# Designing an antibody Fv against Rpo5

The target is DNA-directed RNA polymerase subunit Rpo5 from Candidatus Aenigmatarchaeota archaeon.

Target sequence (residues unprefixed): MPKAKEKDEEKKQVDIFGSGLVPKHEIMSGDEKASLLEILNISHRQLPRIKEDDPVVKVLGAKKGDVLRITRRSPIGTDSYYYRVVV

Starting Fv (heavy chain H: and light chain L:, each numbered sequentially): VH: EVQLVESGGGLVQPGGSLRLSCAASGFTFSSKIMSWVRQAPGKGLEWVSVIFSSGSTYYADSVKGRFTISRHNSKNTLYLQMNSLRAEDTAVYYCARGFVKPSVWGQGTTVTVSS VL: DIVMTQSPSFLSASVGDRVTITCRASQGIDSLLLAWYQQKPGKAPKLLIYAASKLQSGVPSRFSGSGSGTEFTLTISSLQPEDFATYYCQQGSQSYTLTFGQGTKLEIK

Structure prediction before any mutation:
């Protein structure tokens, strides 16, 4: 049986995505990350950051050094993309 | 000076094989994403294949299963093995450094597939 | 698969003109993955604009790019004799495919 702390975190993580208030977050593959860093001509440390203990990071199972792609729908129905590195 | 020089193009019959080479200089080859892009006579650009520094490879549907991209990092050389060639593979083949931002290109090598 | 459609396919203009070339994607794309190239006969393509709007090093400031979602533009603010060429837009995707528009040939009037 899961511990109460782990069960509460799973429920909290599901709730933040289920509400529709949190934009989609995805872990980028190593090749996707390499393509992104090529375009931006930067190291991953120059990306905006998100902490490893953030609820979204825990839900995804993302680890330090992973890059997340965040997709947000604009008011005109087009998608916007944002990137953050887990620290 | 960063340079890419393609070689190995030529005339080949349909169903034949050809291997293209791309000699790289002036940069750390092993750390870079490398691509092949082709252009048929009088036509636009068509992406063919990419190889990442990780060794992962990806192909356009038109060449998947027939073409193989590879690299030899200690020789600073990119390769494209082309098998089961068709008339529609006739093109100038460019080697490029990068995938979504190919900023360095070779001069191209011409492949003609004809009876 | 994302189809990139350029308009116009052919453009005739004079030195000094302001020129705009449009690239439309069949679905919304990440503007970070959008690039513009110039190609002269017998030469390899040259990168002009990357990430939809960022000017590549060594490219004259008369070139600019804009757009997001499904529609992107390349603008040449004052056409020079050396700008007569074919122009391509290009997008990459998260499916590890890369596609070019069909090209826009810019000729002297």
């Amino acid at each position: 049986m899961p511990k109460a702390k782990e069960k509460d975190e799973e429920k909290k993580q599901v709730d933040i995505f289920g509400s529709g208030l949190v934009p989609k977050h995805e872990i980028m593959s190593g090749d996707e990350k390499a393509s992104l860093l090529e375009i931006l001509n930067i190291s991953h440390r120059q990306l905006p950051r998100i902490k490893e203990d953030d609820p979204v990071v825990k839900v995804l199972g993302a680890k330090k050094g992973d890059v997340l792609r965040i997709t947000r729908r604009s008011p005109i129905g087009t998608d916007s993309y944002y990137y953050r590195v887990v620290v | 000076e960063v340079q890419l020089v393609e070689s190995g193009g030529g005339l080949v019959q349909p169903g034949g094989s050809l291997r293209l080479s791309c000699a790289a200089s002036g940069f750390t080859f092993s750390s870079k994403i490398m691509s092949w892009v082709r252009q048929a006579p009088g036509k636009g650009l068509e992406w063919v294949s990419v190889i990442f520094s990780s060794g992962s490879t990806y192909y356009a549907d038109s060449v998947k299963g027939r073409f193989t991209i590879s690299r030899h990092n200690s020789k600073n050389t990119l390769y494209l093995q082309m098998n089961s060639l068709r008339a529609e593979d006739t093109a100038v083949y460019y080697c490029a450094r990068g995938f979504v931002k190919p900023s360095v290109w070779g001069q191209g090598t011409t492949v003609t597939v004809s009876s | 698969d994302i189809v990139m459609t350029q308009s116009p396919s052919f453009l005739s203009a004079s030195v000094g003109d302001r020129v705009t070339i449009t690239c439309r994607a069949s679905q919304g794309i990440d503007s970070l993955l959008l690039a513009w190239y110039q190609q002269k006969p017998g030469k390899a393509p040259k990168l002009l604009i990357y990430a939809a709007s960022k000017l590549q090093s060594g490219v004259p400031s008369r070139f600019s790019g804009s757009g997001s979602g499904t529609e992107f533009t390349l603008t040449i603010s004052s056409l020079q004799p050396e700008d007569f060429a074919t122009y391509y837009c290009q997008q990459g995707s998260q499916s590890y495919t890369l596609t070019f528009g069909q090209g826009t040939k810019l000729e002297i009037k």

All structures and effects on binding described here come from computation rather than experiment.

## Round 1

What does H:Val100Gly + L:Tyr96Phe do to the starting design?

Prediction: Computed binding goes up, making this the running best. Glycine gives up valine's packing against Ser35 and Ile39, and backbone hydrogen bonds to Glu38 are lost. L:Phe96 still rests against Asp31 and Glu32 but lacks the hydroxyl that bonded to Ser29. These losses do not explain the gain.

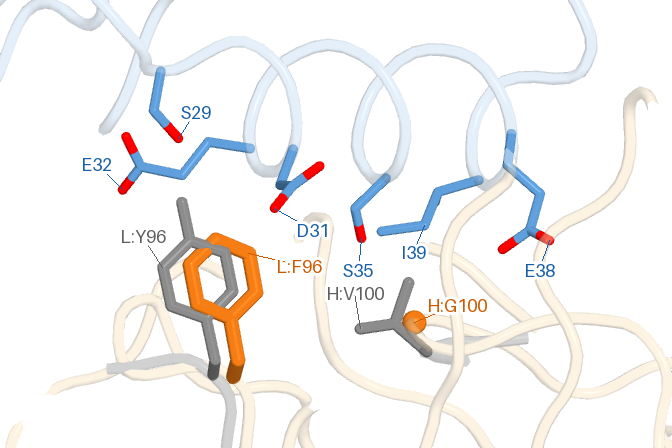
H:Val100Gly + L:Tyr96Phe near Ser29, Asp31, Glu32, Ser35, Glu38 and Ile39, with old side chains gray, new ones orange and target residues blue. These views use one predicted model apiece and draw its polar contacts as dashes; the text counts only contacts that most of the models share.

## Round 2

How does H:Phe52Tyr + L:Gly92Leu fare?

Prediction: The predicted effect is positive, and both replacements stay. H:Tyr52 keeps the ring against Asp31 and Ala34 and adds a hydrogen bond to Ser35, a plausible source of the gain. L:Leu92 grazes Ser35 and Ile39, where glycine made no lasting contact, and may also contribute.

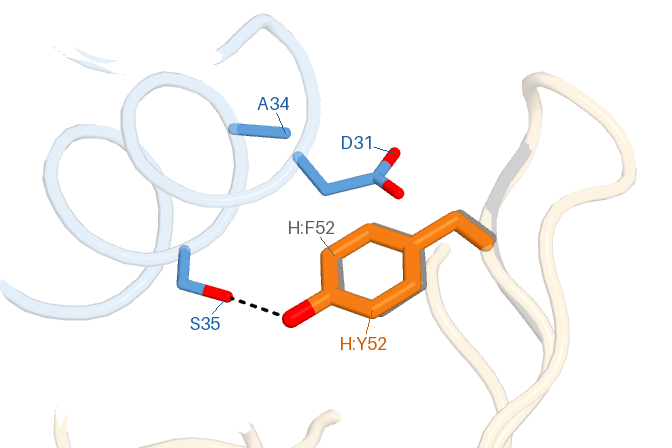
H:Phe52Tyr beside Asp31, Ala34 and Ser35.

## Round 3

What follows from H:Tyr52Phe + H:Ser103Asp?

Prediction: This is a poorer predicted binder than the running best. Phenylalanine keeps the packing but loses the Ser35 bond, while neither residue at H:103 engages the target. That again suggests the hydroxyl matters, although the new charge could act indirectly.

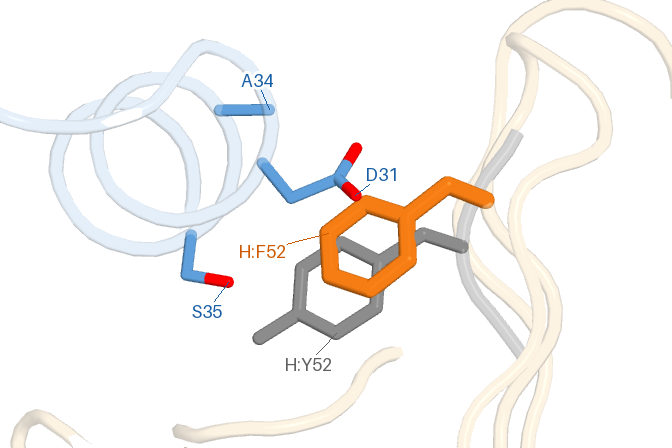
H:Tyr52Phe with Asp31, Ala34 and Ser35.

## Round 4

What happens with H:Arg97Met + H:Gly98Ser, at the start of CDR-H3?

Prediction: Computed binding goes down sharply. In the running best, H:Arg97 has no persistent target contact and H:Gly98 only brushes Glu38. The variant cannot be placed reliably, so its contacts are unknown; the original residues may support the loop's shape.

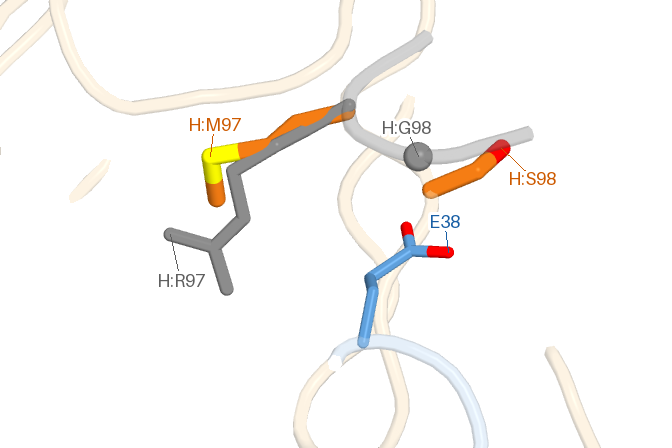
H:Arg97Met + H:Gly98Ser near Glu38, overlaid on the earlier design's pose.

## Round 5

Which way does H:Gly100Arg + L:Phe96Ser move the design?

Prediction: The predicted effect is strongly negative. In the running best, the H:Gly100 backbone now bonds to Glu38, and L:Phe96 lies against Asp31 and Glu32. No dependable pose emerges for the variant. Arginine may crowd the target helix, and serine may be too small to replace the ring.

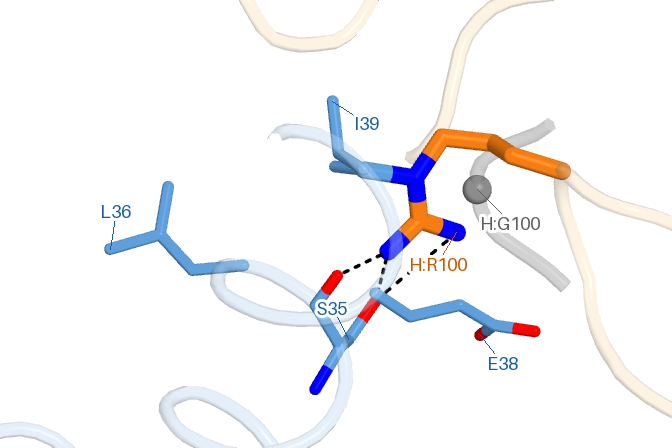
H:Gly100Arg beside Ser35, Leu36, Glu38 and Ile39.

## Round 6

What comes of two arginines, H:Lys101Arg + L:Gln94Arg?

Prediction: The variant is a better predicted binder and becomes the running best. H:Arg101 keeps lysine's packing against Ile39 and its bond to that residue's backbone, and adds a bond from its own backbone to Glu38. L:Arg94 touches Arg69 as glutamine did, but brings like charges together. The added bond may outweigh that repulsion, though neither replacement is tested alone.

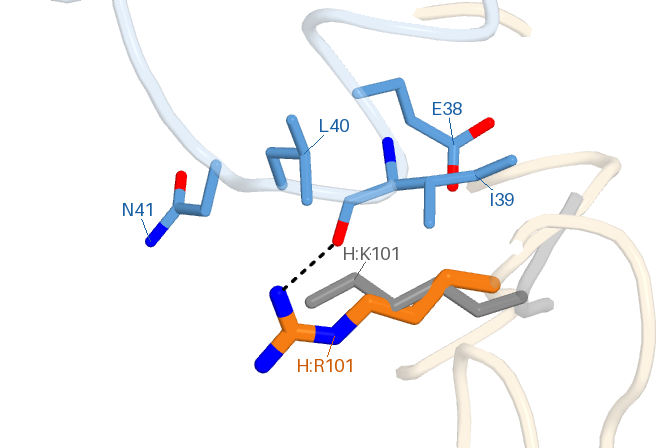
H:Lys101Arg among Glu38, Ile39, Leu40 and Asn41.

## Round 7

Where does H:Gly100Val + L:Phe96Arg lead?

Prediction: Computed binding falls steeply. Valine retains the Glu38 bond and meets Ile39. L:Arg96 bonds to Ser29 and touches Glu32, but gives up the ring's packing against Asp31. Meanwhile L:Leu32 loses Leu36 and Ile39, so the new contacts may come at the cost of more useful hydrophobic packing.

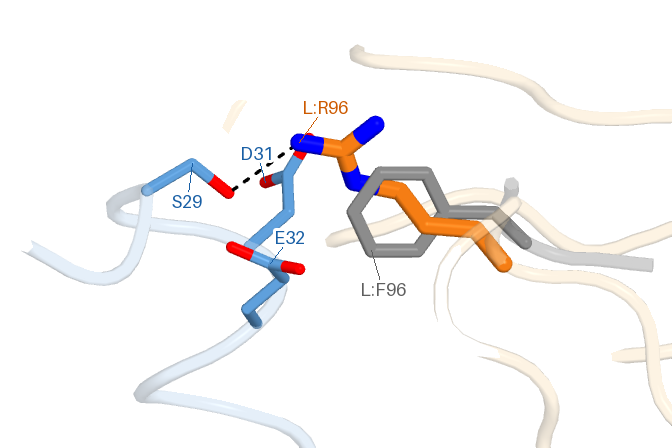
L:Phe96Arg with Ser29, Asp31 and Glu32.

## Round 8

How about H:Tyr52Leu + L:Leu32Phe?

Prediction: This is a far poorer predicted binder, and its placement is uncertain. Leucine cannot supply the H:Tyr52 hydroxyl bond to Ser35. In CDR-L1, L:Leu32 nestles among Leu36, Ile39, Leu40 and Tyr83, where a rigid ring may fit less well.

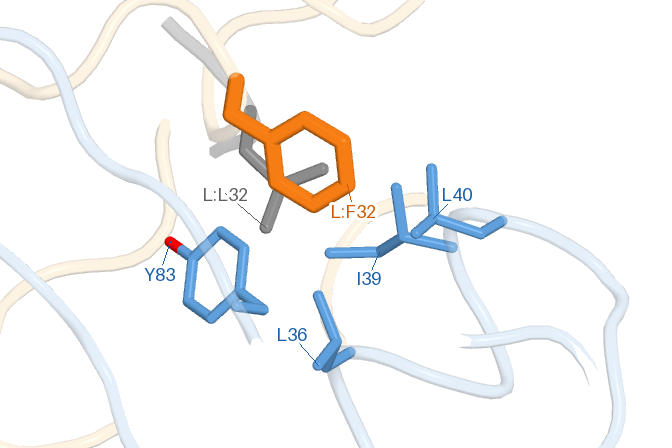
L:Leu32Phe overlaid on the earlier design's pose, with Leu36, Ile39, Leu40 and Tyr83.

## Round 9

What does L:Phe96Lys + L:Leu98Ile do in CDR-L3?

Prediction: The predicted effect is negative. Lysine might seem suited to Asp31 and Glu32, yet it only skims the residues that phenylalanine packed against. Neither residue at L:98 holds a target contact. Elsewhere, H:Arg101 loses its Glu38 bond and L:Leu32 loses Leu36 and Ile39. Shape appears more useful than opposite charge at L:96.

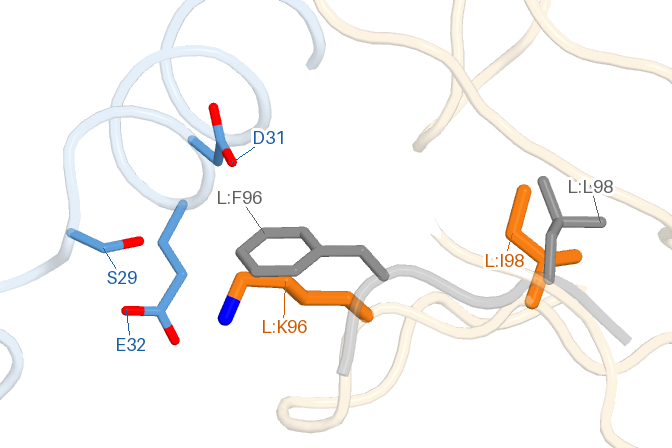
L:Phe96Lys + L:Leu98Ile with Ser29, Asp31 and Glu32.

## Round 10

What should we expect from H:Tyr58Leu + H:Gly100Arg?

Prediction: Computed binding drops a long way, and the variant has no trustworthy pose. H:Tyr58 both packs against Asp31 and hydrogen-bonds to it, and leucine's side chain cannot make that bond. Arginine may also disturb the close approach of the H:100 backbone to Glu38.

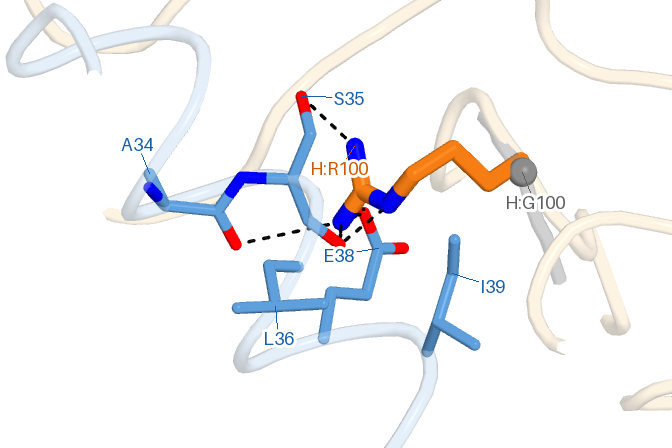
H:Gly100Arg near Ala34, Ser35, Leu36, Glu38 and Ile39.

## Round 11

How does the design respond to H:Gly98His + L:Leu32Arg?

Prediction: It becomes a much poorer predicted binder. L:Arg32 keeps Leu40 and Tyr83 and bonds to the Tyr81 backbone, but leaves Leu36 and Ile39. Histidine loses glycine's faint touch on Glu38, and the bonds from H:Gly100 and H:Arg101 to Glu38 disappear. A new salt bridge between L:Arg94 and Glu26 apparently cannot compensate.

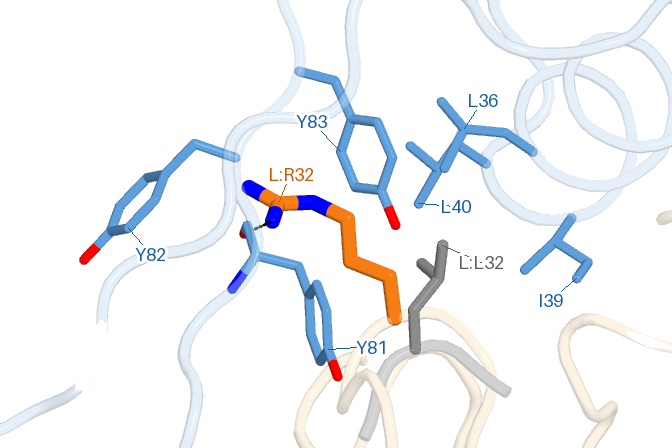
L:Leu32Arg among Leu36, Ile39, Leu40, Tyr81 and Tyr83.

## Round 12

What is the effect of H:Pro102Asn + L:Leu32Pro?

Prediction: The predicted effect is large and negative. Asparagine hydrogen-bonds to Glu38, which proline hardly reached, and packs against it and Asn41. However, H:Phe99 and H:Gly100 lose their Glu38 bonds, and L:Pro32 retains only Tyr83 from leucine's patch. Local gains seem unable to offset these losses.

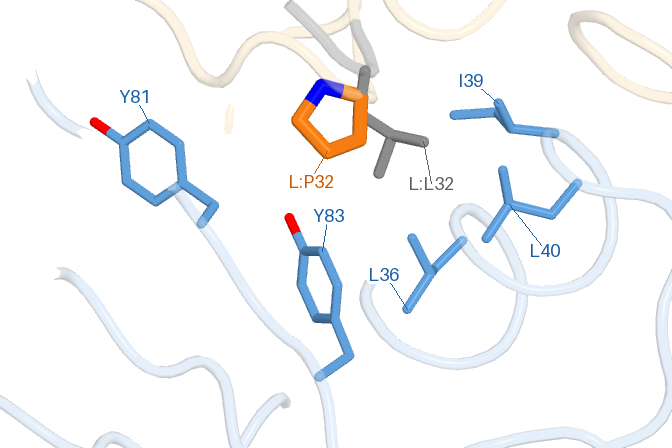
L:Leu32Pro with Leu36, Ile39, Leu40, Tyr81 and Tyr83.

## Round 13

And H:Tyr52His + L:Tyr50Met?

Prediction: Computed binding goes down markedly. The smaller histidine ring keeps Asp31 but loses Ala34 and the Ser35 bond, while framework position L:50 only grazes Ile39 with either residue. H:Gly100 and H:Arg101 also lose their Glu38 bonds. Tyrosine's reach at H:52 probably matters, though the framework replacement may share the responsibility.

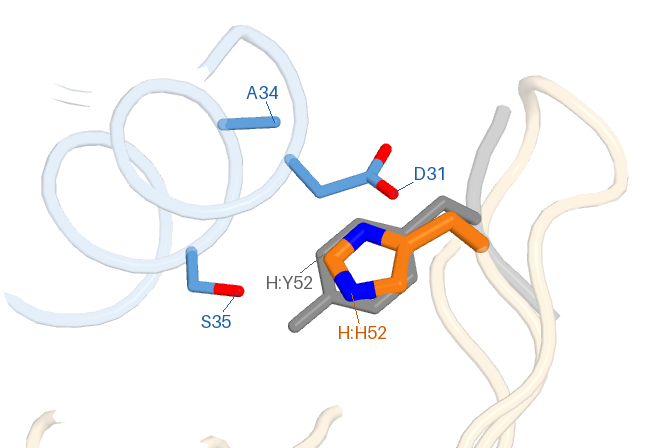
H:Tyr52His beside Asp31, Ala34 and Ser35.

## Round 14

What do two tyrosines, L:Asp30Tyr + L:Leu32Tyr, bring?

Prediction: They make a poorer predicted binder. L:Tyr30 keeps Tyr81 and reaches Arg69 but loses aspartate's bond to Tyr83, while L:Tyr32 covers leucine's patch except for Leu40. L:Arg94 trades Arg69 packing for salt bridges to Glu26 and Glu32, and H:Gly100 and H:Arg101 lose their Glu38 bonds. The larger rings may shift the whole fit.

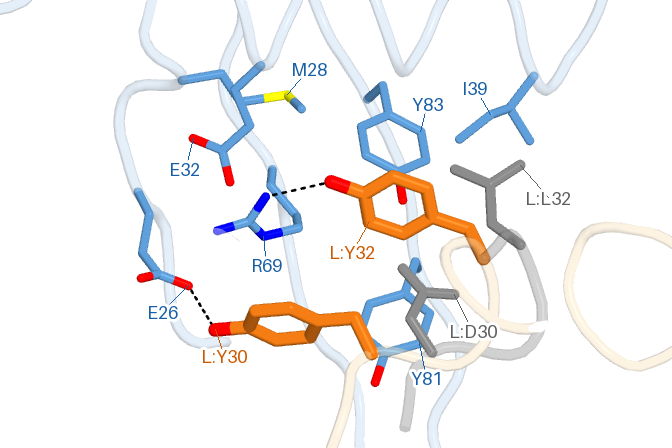
L:Asp30Tyr + L:Leu32Tyr with Glu26, Glu32, Ile39, Arg69, Tyr81 and Tyr83.

## Round 15

How does H:Ser56Gly + L:Arg94Val compare with the running best?

Prediction: Its computed binding is far lower. Valine still touches Arg69 and removes the like-charge pairing, but glycine forfeits serine's hydrogen bond to Asp31. H:Arg101 also loses its Glu38 bond, and L:Leu32 slips from Leu36 and Ile39. Any electrostatic relief seems outweighed.

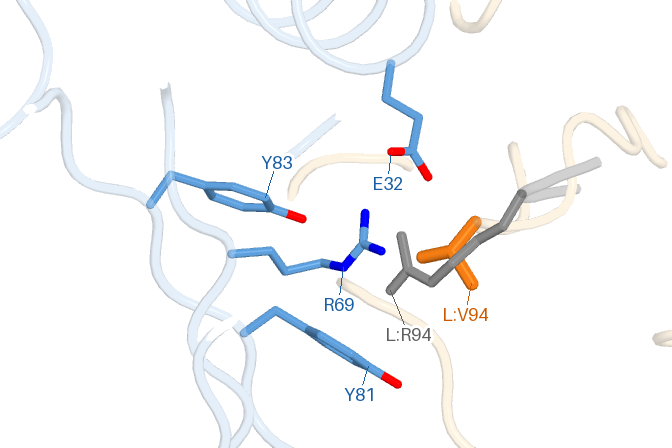
L:Arg94Val near Glu32, Arg69, Tyr81 and Tyr83.

## Round 16

What results from H:Gly100Ile + L:Phe96Lys?

Prediction: The predicted effect is heavily negative. Isoleucine packs against Ser35 and Ile39 but lacks glycine's Glu38 bond, and lysine scarcely reaches phenylalanine's partners, Asp31 and Glu32. L:Leu32 again loses Leu36 and Ile39. The fall is larger than with the same lysine in round 9, suggesting that bulk at H:100 adds a cost.

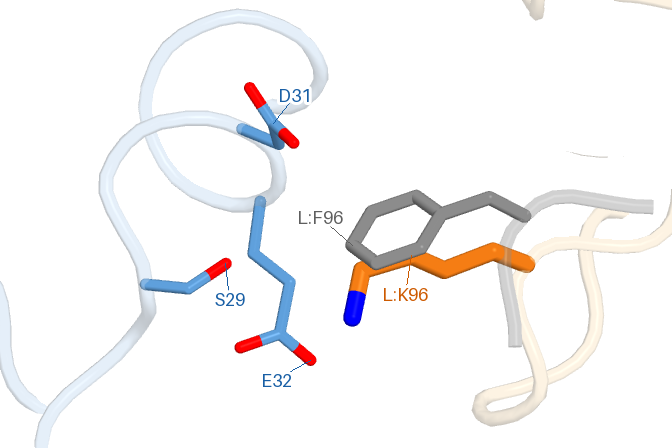
L:Phe96Lys beside Ser29, Asp31 and Glu32.

## What the target wants

The overall best is the design from round 6, a far better predicted binder than the start, with a moderately confident modelled interface. It carries H:Phe52Tyr + H:Val100Gly + H:Lys101Arg + L:Gly92Leu + L:Gln94Arg + L:Tyr96Phe.

Final sequence: VH: EVQLVESGGGLVQPGGSLRLSCAASGFTFSSKIMSWVRQAPGKGLEWVSVIYSSGSTYYADSVKGRFTISRHNSKNTLYLQMNSLRAEDTAVYYCARGFGRPSVWGQGTTVTVSS VL: DIVMTQSPSFLSASVGDRVTITCRASQGIDSLLLAWYQQKPGKAPKLLIYAASKLQSGVPSRFSGSGSGTEFTLTISSLQPEDFATYYCQQLSRSFTLTFGQGTKLEIK

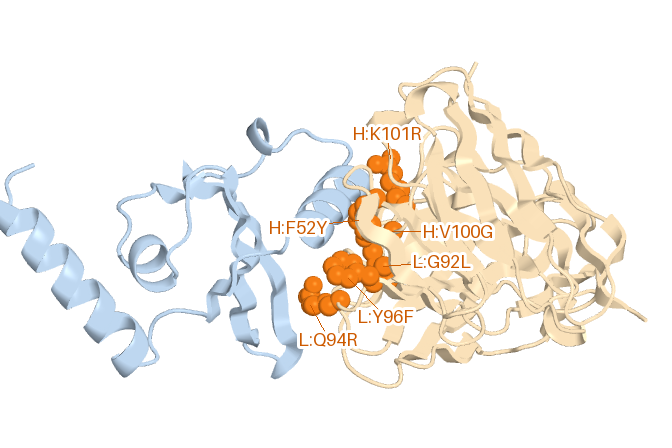
The whole final complex, with the target pale blue, the binder pale orange and side chains that differ from the start as orange spheres.

Because replacements come in pairs, preferences at single positions are inferences. In CDR-H2, the predictions favor hydroxyl groups around Asp31, supplied by H:Ser54, H:Ser56 and H:Tyr58, and a tyrosine at H:52 that both packs and bonds to Ser35. In CDR-H3 they favor backbone bonds to Glu38 from H:Phe99, H:Gly100 and H:Arg101, with glycine leaving room and arginine's long side chain lying against Ile39.

On the light chain, they favor leucine at L:32 for the hydrophobic patch of Leu36, Ile39, Leu40 and Tyr83, aspartate at L:30 to bond with Tyr83, and phenylalanine at L:96 against Asp31 and Glu32. L:Leu92 and L:Arg94 are carried along without a demonstrated benefit of their own.

The predictions disfavor bulk at H:100, disturbing H:Arg97 and H:Gly98, small or positive side chains at L:96, and aromatic residues, arginine or proline at L:32. They favor preserving the Glu38 backbone bonds and the hydrophobic packing over trading them for new salt bridges.